The target is a DUF3859 domain-containing protein, or possibly one domain of it: MAKRSPVVEMTSYGIYKEWDSKSKHLPKIQEFTTKVPADEEIEFGFIVNIKKAKGEVIEFCIAHPGVKGKKGQTLEPFCGDLHVGSNDWDFYLGDTIQLLDPVDGFESNIGKWRMTITLNDKVIAEKTFDVYARDEGEFWKKRGF

The starting design is a 63-residue minibinder: MTDEEALAKAQELLPDKEIEFLRFLQEIPPEGLSFAAKPKDSDQLYEIFARFDGKIQAIAPLN

This is the structural model for those sequences.
């Protein structure tokens, strides 16, 4: 009986440099960390390698702490499907600290972000990030409070 | 949304990237899309998941 046994490894996680599309590579790791400051444009997440799974469908989900959209509504988790493109396959899953309002825009990003990869109803990779306020005192000072 | 509308949207979302948009793949709730693209002057294909605010959420090689 032949049975595929996918091999999964999280090769990096944390804060990434902006993707350089010319390089033919996924985003470059900047810092291995699960503690992410709530600063504009910070990109965070992970890169996973999957072997022996070409043609499978994986599901990803980003469960954020209640990020607000432009109309003030709480957004649904970001979830999607990917087809595994080769039997030795790397991909990047991540997100960026989102600015909704120049003064208050980072508040709804603060909290725990859980990112998961699922294959055949089994979680095969998972990382939780703590997004924190760098300086709440300075934040309120800028608004005059 | 149509393929033409999605490609136009992708170009608006990623104006500073040197990539060629090839085709729309899917809408992603709540506010995003995925598309096939390749770096300029490269044979490497990617599926890119991007929000309507221009932030990339997934980059996955297609070949």
């Amino acid at each position: 009986m032949a049975k595929r046994s996918p091999v999964v490894e999280m090769t990096s996680y944390g804060i990434y440099k902006e993707w350089d599309s010319k390089s033919k590579h996924l985003p470059k790791i900047q810092e291995f960390t699960t503690k992410v400051p709530a600063d504009e444009e910070i990109e965070f997440g992970f890169i996973v390698n999957i072997k022996k799974a070409k043609g499978e469908v994986i599901e990803f989900c980003i469960a954020h702490p209640g990020v607000k959209g432009k109309k003030g509504q709480t957004l649904e988790p970001f979830c999607g499907d990917l087809h595994v493109g080769s039997n030795d396959w790397d991909f990047y899953l991540g997100d960026t600290i989102q600015l909704l309002d120049p003064v208050d825009g980072f508040e709804s990003n603060i909290g725990k972000w859980r990112m998961t990869i699922t294959l055949n109803d089994k979680v095969i990779a998972e990382k939780t990030f703590d997004v924190y306020a760098r300086d709440e005192g300075e934040f309120w000072k800028k608004r005059g409070f | 949304m149509t393929d033409e509308e999605a490609l136009a949207k992708a170009q608006e979302l990623l104006p500073d990237k040197e990539i060629e948009f090839l085709r729309f793949l899917q809408e992603i709730p709540p506010e995003g899309l995925s598309f096939a693209a390749k770096p300029k002057d490269s044979d490497q294909l990617y599926e890119i998941f991007a929000r309507f605010d221009g932030k990339i959420q997934a980059i996955a090689p297609l070949n």

The site combines target strands, which carry F60, F78, L82, W89, Y92 and G94, with loops that carry W19, K24 and D95. The binder's fourth strand pairs with the target backbone at Y92 and G94, while its third strand and several loops lie alongside. Every structure and outcome here is computed, and none has been checked by experiment. Each variant is built on the best design so far, the incumbent, and compared with it.

Changing K to F at position 17 scores above the starting design. In this binder loop, the lysine forms a salt bridge with target E18 and a hydrogen bond to the backbone of target W19. Phenylalanine instead rests against the target's W19 and S21, suggesting that covering the tryptophan is worth more than those polar links. This variant becomes the incumbent.

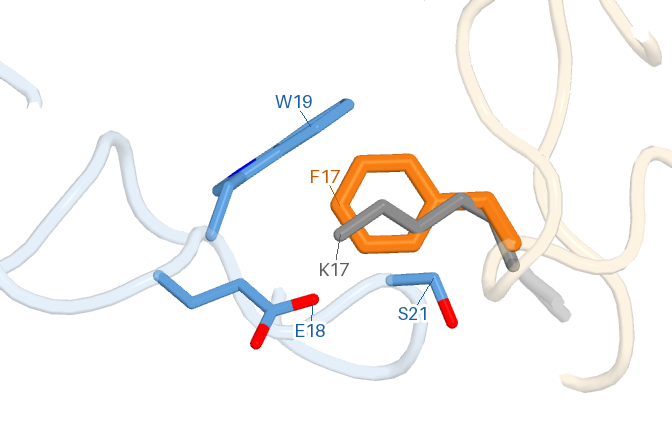
K to F at position 17 near target E18, W19 and S21, with the old side chain gray, the new one orange and target residues blue. In every panel, a dashed line is a polar contact in that particular model; the text follows the consensus of the predictions, so the two can differ.

With E to R at position 47, in the third strand, the variant scores far below the incumbent. The glutamate lies against target L82, whereas arginine reaches target W19 and E43 in a different binding pose. The charge reversal probably upsets the original arrangement, and a new salt bridge to E43 does not compensate.

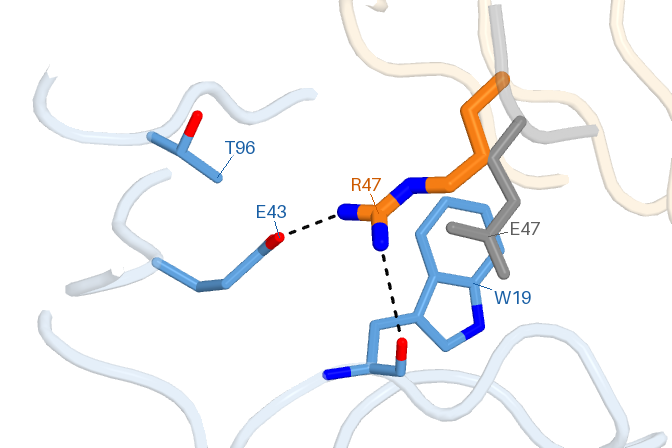
E to R at position 47, with target W19, E43 and T96.

D to E at position 53 scores above the incumbent and is kept. The loop aspartate only grazes target K70, Q98 and L100, while glutamate, one carbon longer, settles against K70. Extra reach toward a positive residue may explain the gain, although binder Y46 also picks up a hydrogen bond to the backbone of target K24.

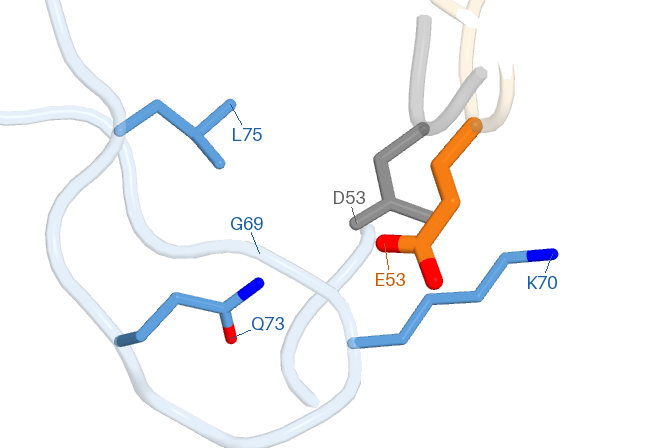
D to E at position 53, with target G69, K70, Q73 and L75.

The variant with E to Q at position 31 scores about level with the incumbent, which stays. This loop glutamate has no lasting target contact, and glutamine merely brushes target E76, so the charge seems to matter little.

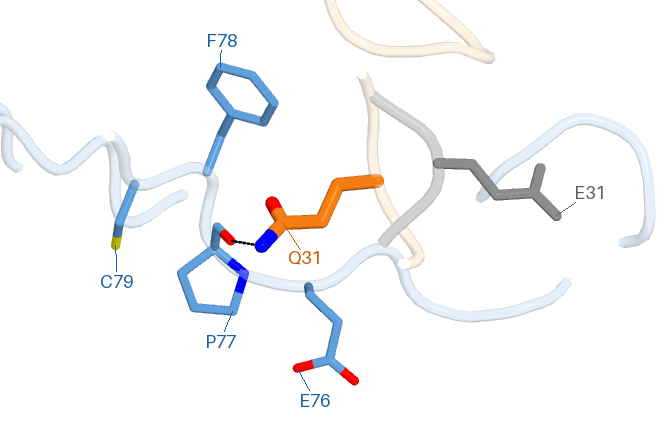
E to Q at position 31, with target E76, P77, F78 and C79.

E to K at position 27 also scores roughly even and is not adopted. Neither side chain holds a contact with the target from this spot in the first strand, which likely explains why reversing the charge is tolerated.

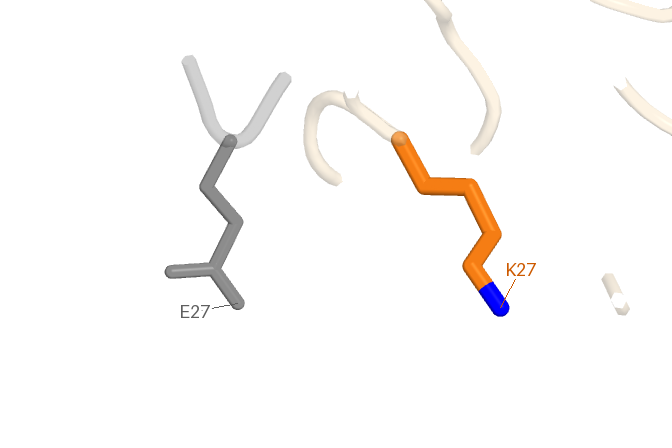
E to K at position 27, with no target residue near enough to draw.

Substituting I to L at position 56 gives a variant that scores below the incumbent. Both side chains sit against target W19 from the loop before the fourth strand, so the contacts do not explain the drop. Isoleucine's branching close to the backbone may suit the loop better.

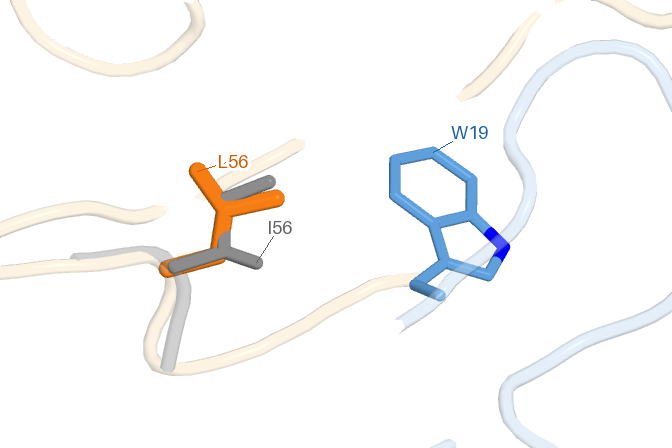
I to L at position 56, with target W19.

Together, E to V at position 53 and A to R at position 60 score far below the incumbent, and the binder can no longer be placed with confidence. Valine removes the charge beside target K70, while arginine puts a long, charged chain where a small alanine meets target W89 and F91. Either could be responsible.

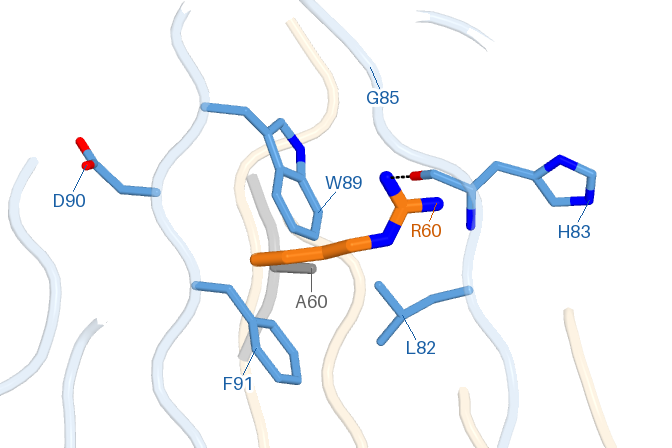
A to R at position 60, with target L82, W89 and F91 among the surrounding residues.

D to Y at position 41 likewise scores far below, with no reliable pose. The loop aspartate makes only a glancing contact with target K22, too little to account for the result. Perhaps it supports the shape of the binder's loop, or the ring has no room.

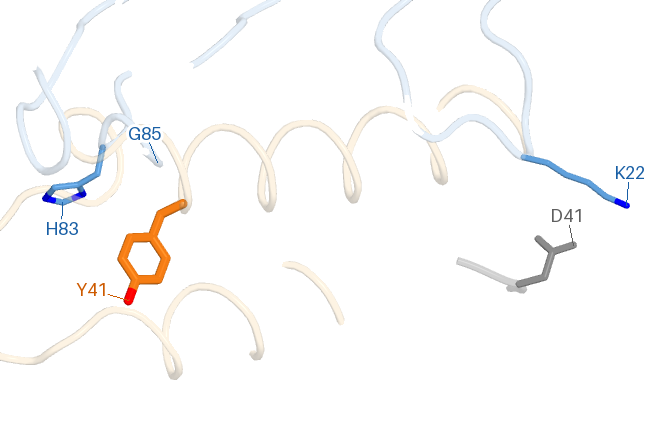
D to Y at position 41, with target K22, H83 and G85.

Combining S to E at position 42 with F to I at position 49 scores above the incumbent, and both substitutions carry forward. In its loop, glutamate lies against target K24, which serine hardly reaches. In the third strand, isoleucine keeps phenylalanine's hydrophobic partners, target F60, F78 and L82. The pose shifts: binder E47 gains hydrogen bonds to target H83, while binder Y46 and I48 leave target W19. Neither substitution can be credited alone.

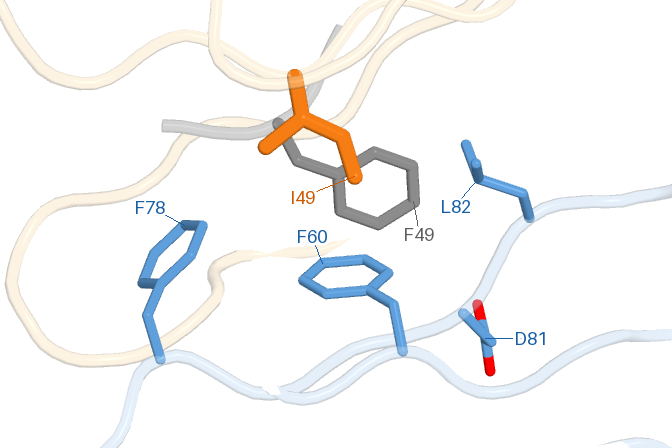
F to I at position 49, with target F60, F78, D81 and L82.

Reverting F to K at position 17 scores below the incumbent. The salt bridge to target E18 returns, but the ring's contacts with target W19 and S21 go. The two directions agree, supporting a preference for a hydrophobic partner beside the tryptophan.

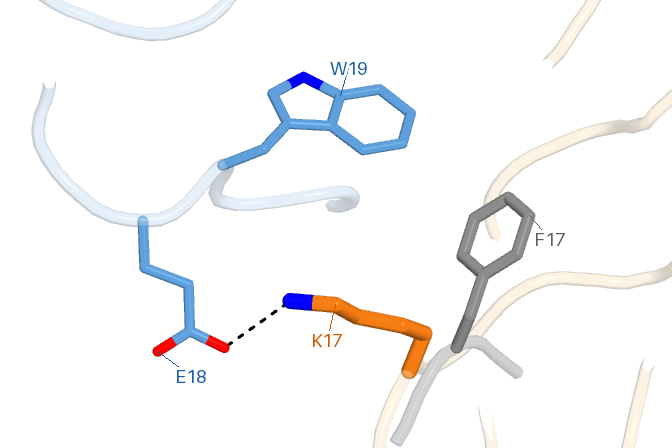
F to K at position 17, with target E18 and W19.

For Q to F at position 57, in the fourth strand, the variant scores far below the incumbent. Glutamine touches target F78 and hydrogen-bonds to target D95 and the backbone of G94. Phenylalanine retains the F78 contact and the strand pairing, but its side chain cannot form hydrogen bonds, which probably leaves those polar groups poorly satisfied.

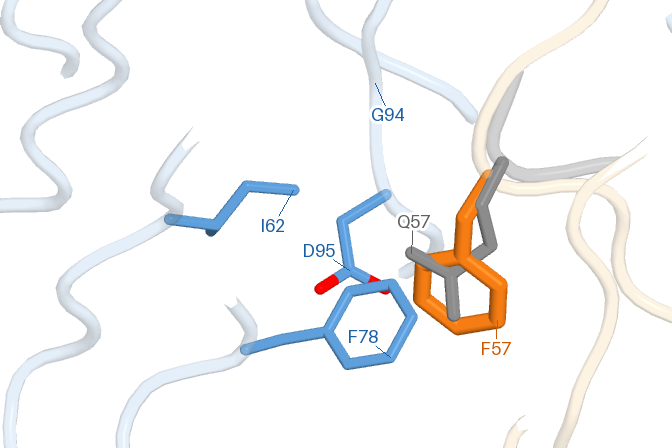
Q to F at position 57, with target I62, F78, G94 and D95.

I to M at position 59 scores on a par with the incumbent and is set aside. In the same strand, methionine preserves the contacts with target W19, L26 and Y92 and the backbone bond to Y92. This pocket appears to accept either hydrophobic shape.

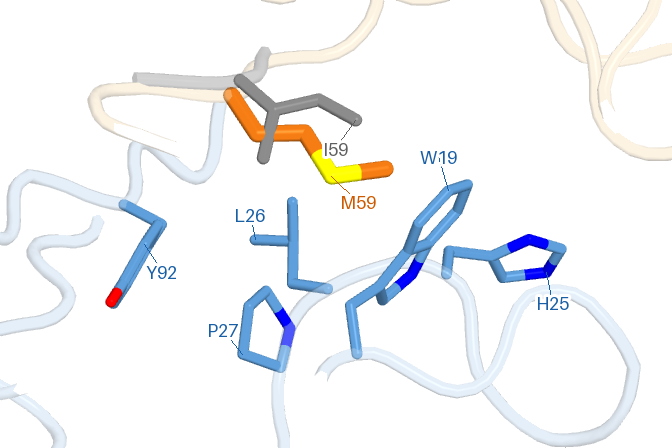
I to M at position 59, with target W19, L26, P27 and Y92.

Q to L at position 57 scores far below the incumbent. Leucine is close to glutamine in size and keeps the strand pairing, yet loses the side-chain hydrogen bonds to target G94 and D95. This points to lost polarity, more than bulk, as the trouble with phenylalanine too.

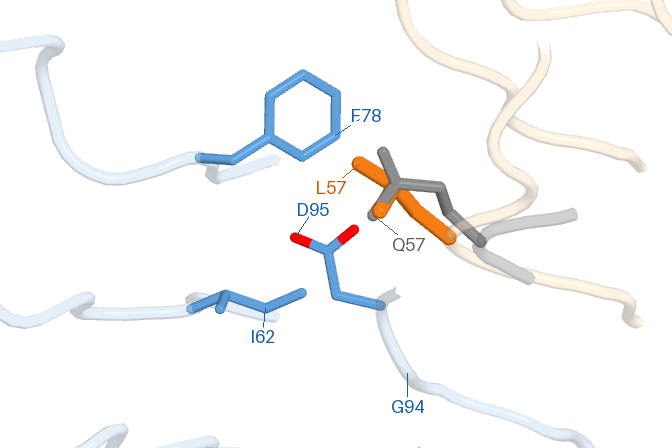
Q to L at position 57, with target I62, F78, G94 and D95.

With K to Y at position 55, the design scores far below the incumbent. The loop lysine forms a salt bridge with target E43, while tyrosine lies against target T96 and Q98 instead. A positive charge seems important beside this acidic patch, although contacts elsewhere also rearrange.

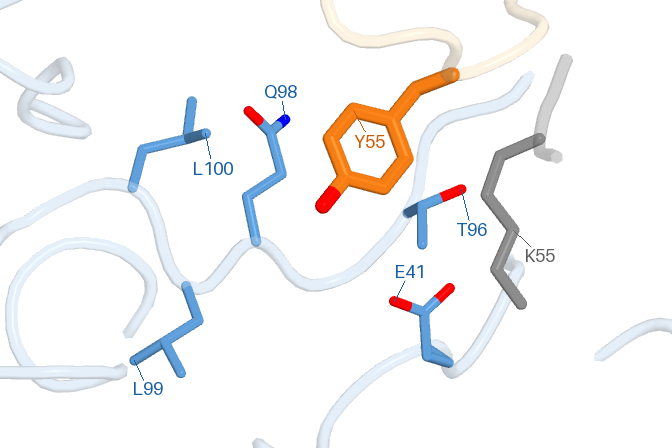
K to Y at position 55, with target E41, T96, Q98, L99 and L100.

The substitution E to L at position 42 scores far below and leaves the binder's placement uncertain. Leucine offers neither charge nor hydrogen bonding to target K24. Since both serine and glutamate are accommodated, the position probably needs a polar side chain.

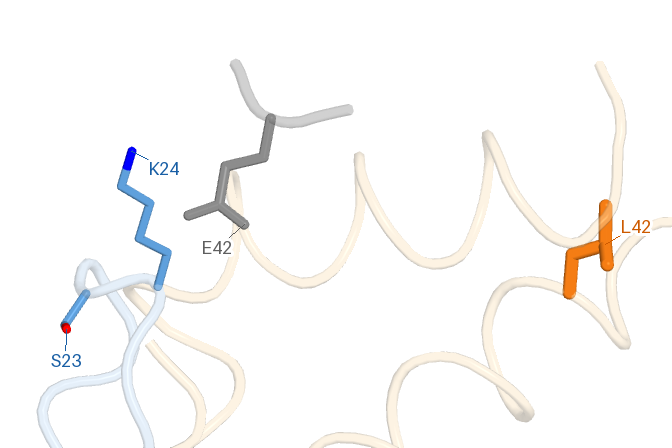
E to L at position 42, with target S23 and K24.

Q to P at position 57 scores far below the incumbent, and no trustworthy pose emerges. Proline lacks both glutamine's polar side chain and a backbone NH, so it probably disrupts the strand pairing with target G94 as well.

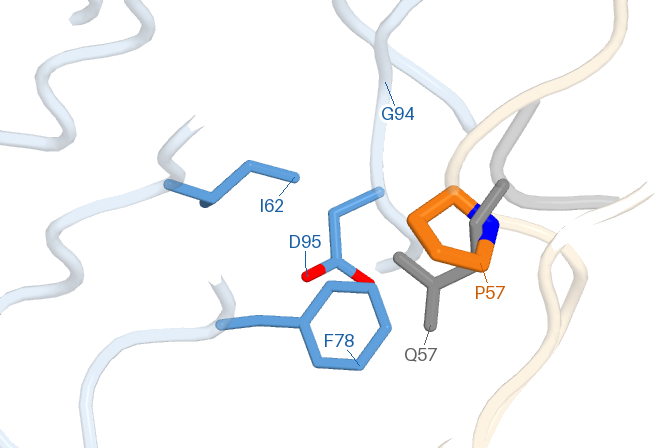
Q to P at position 57, with target I62, F78, G94 and D95.

Pairing I to Y at position 49 with Q to P at position 57 also scores far below, again without a dependable pose. Tyrosine would bring a hydroxyl toward the hydrophobic patch of target F60, F78 and L82, but proline alone produces the same outcome, so tyrosine's effect is unknown.

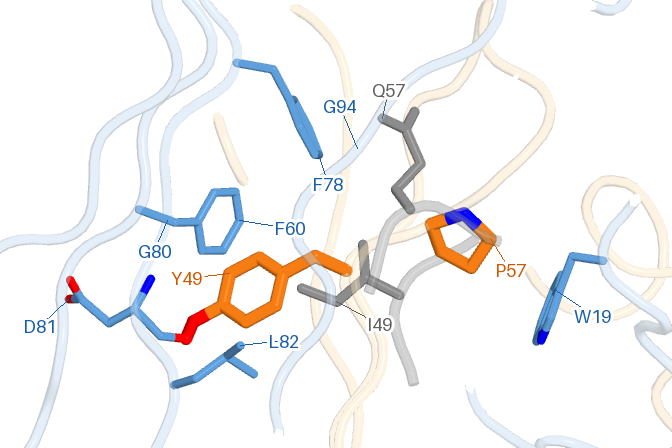
I to Y at position 49 and Q to P at position 57, with target F60, F78, L82 and G94 among the residues drawn.

The best design overall carries F17, E42, I49 and E53. It scores far above the start, and its interface is predicted with confidence.

Its sequence is: MTDEEALAKAQELLPDFEIEFLRFLQEIPPEGLSFAAKPKDEDQLYEIIARFEGKIQAIAPLN

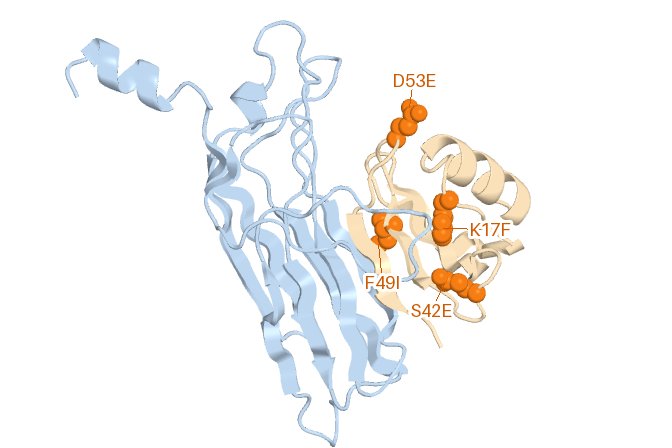
The final complex, with the target pale blue, the binder pale orange and side chains that differ from the start as orange spheres.

For this target, the predictions favor a binder strand paired with the target backbone at Y92 and G94, with glutamine at binder position 57 bonding to G94 and D95. They favor hydrophobic cover for target W19, from phenylalanine at binder position 17, isoleucine at 56 and isoleucine or methionine at 59. A hydrophobic residue at binder position 49 meets target F60, F78 and L82.

Around this core, the preferred binder residues are lysine at 55 for target E43 and glutamate at 47 for target H83, at 42 for target K24 and at 53 for target K70. Binder D41 and A60 are best left alone, though the evidence for A60 is indirect, while positions 27 and 31 appear tolerant. The predictions argue against proline or hydrophobic replacements at 57, leucine at 42 or 56, tyrosine at 41 or 55, and arginine at 47.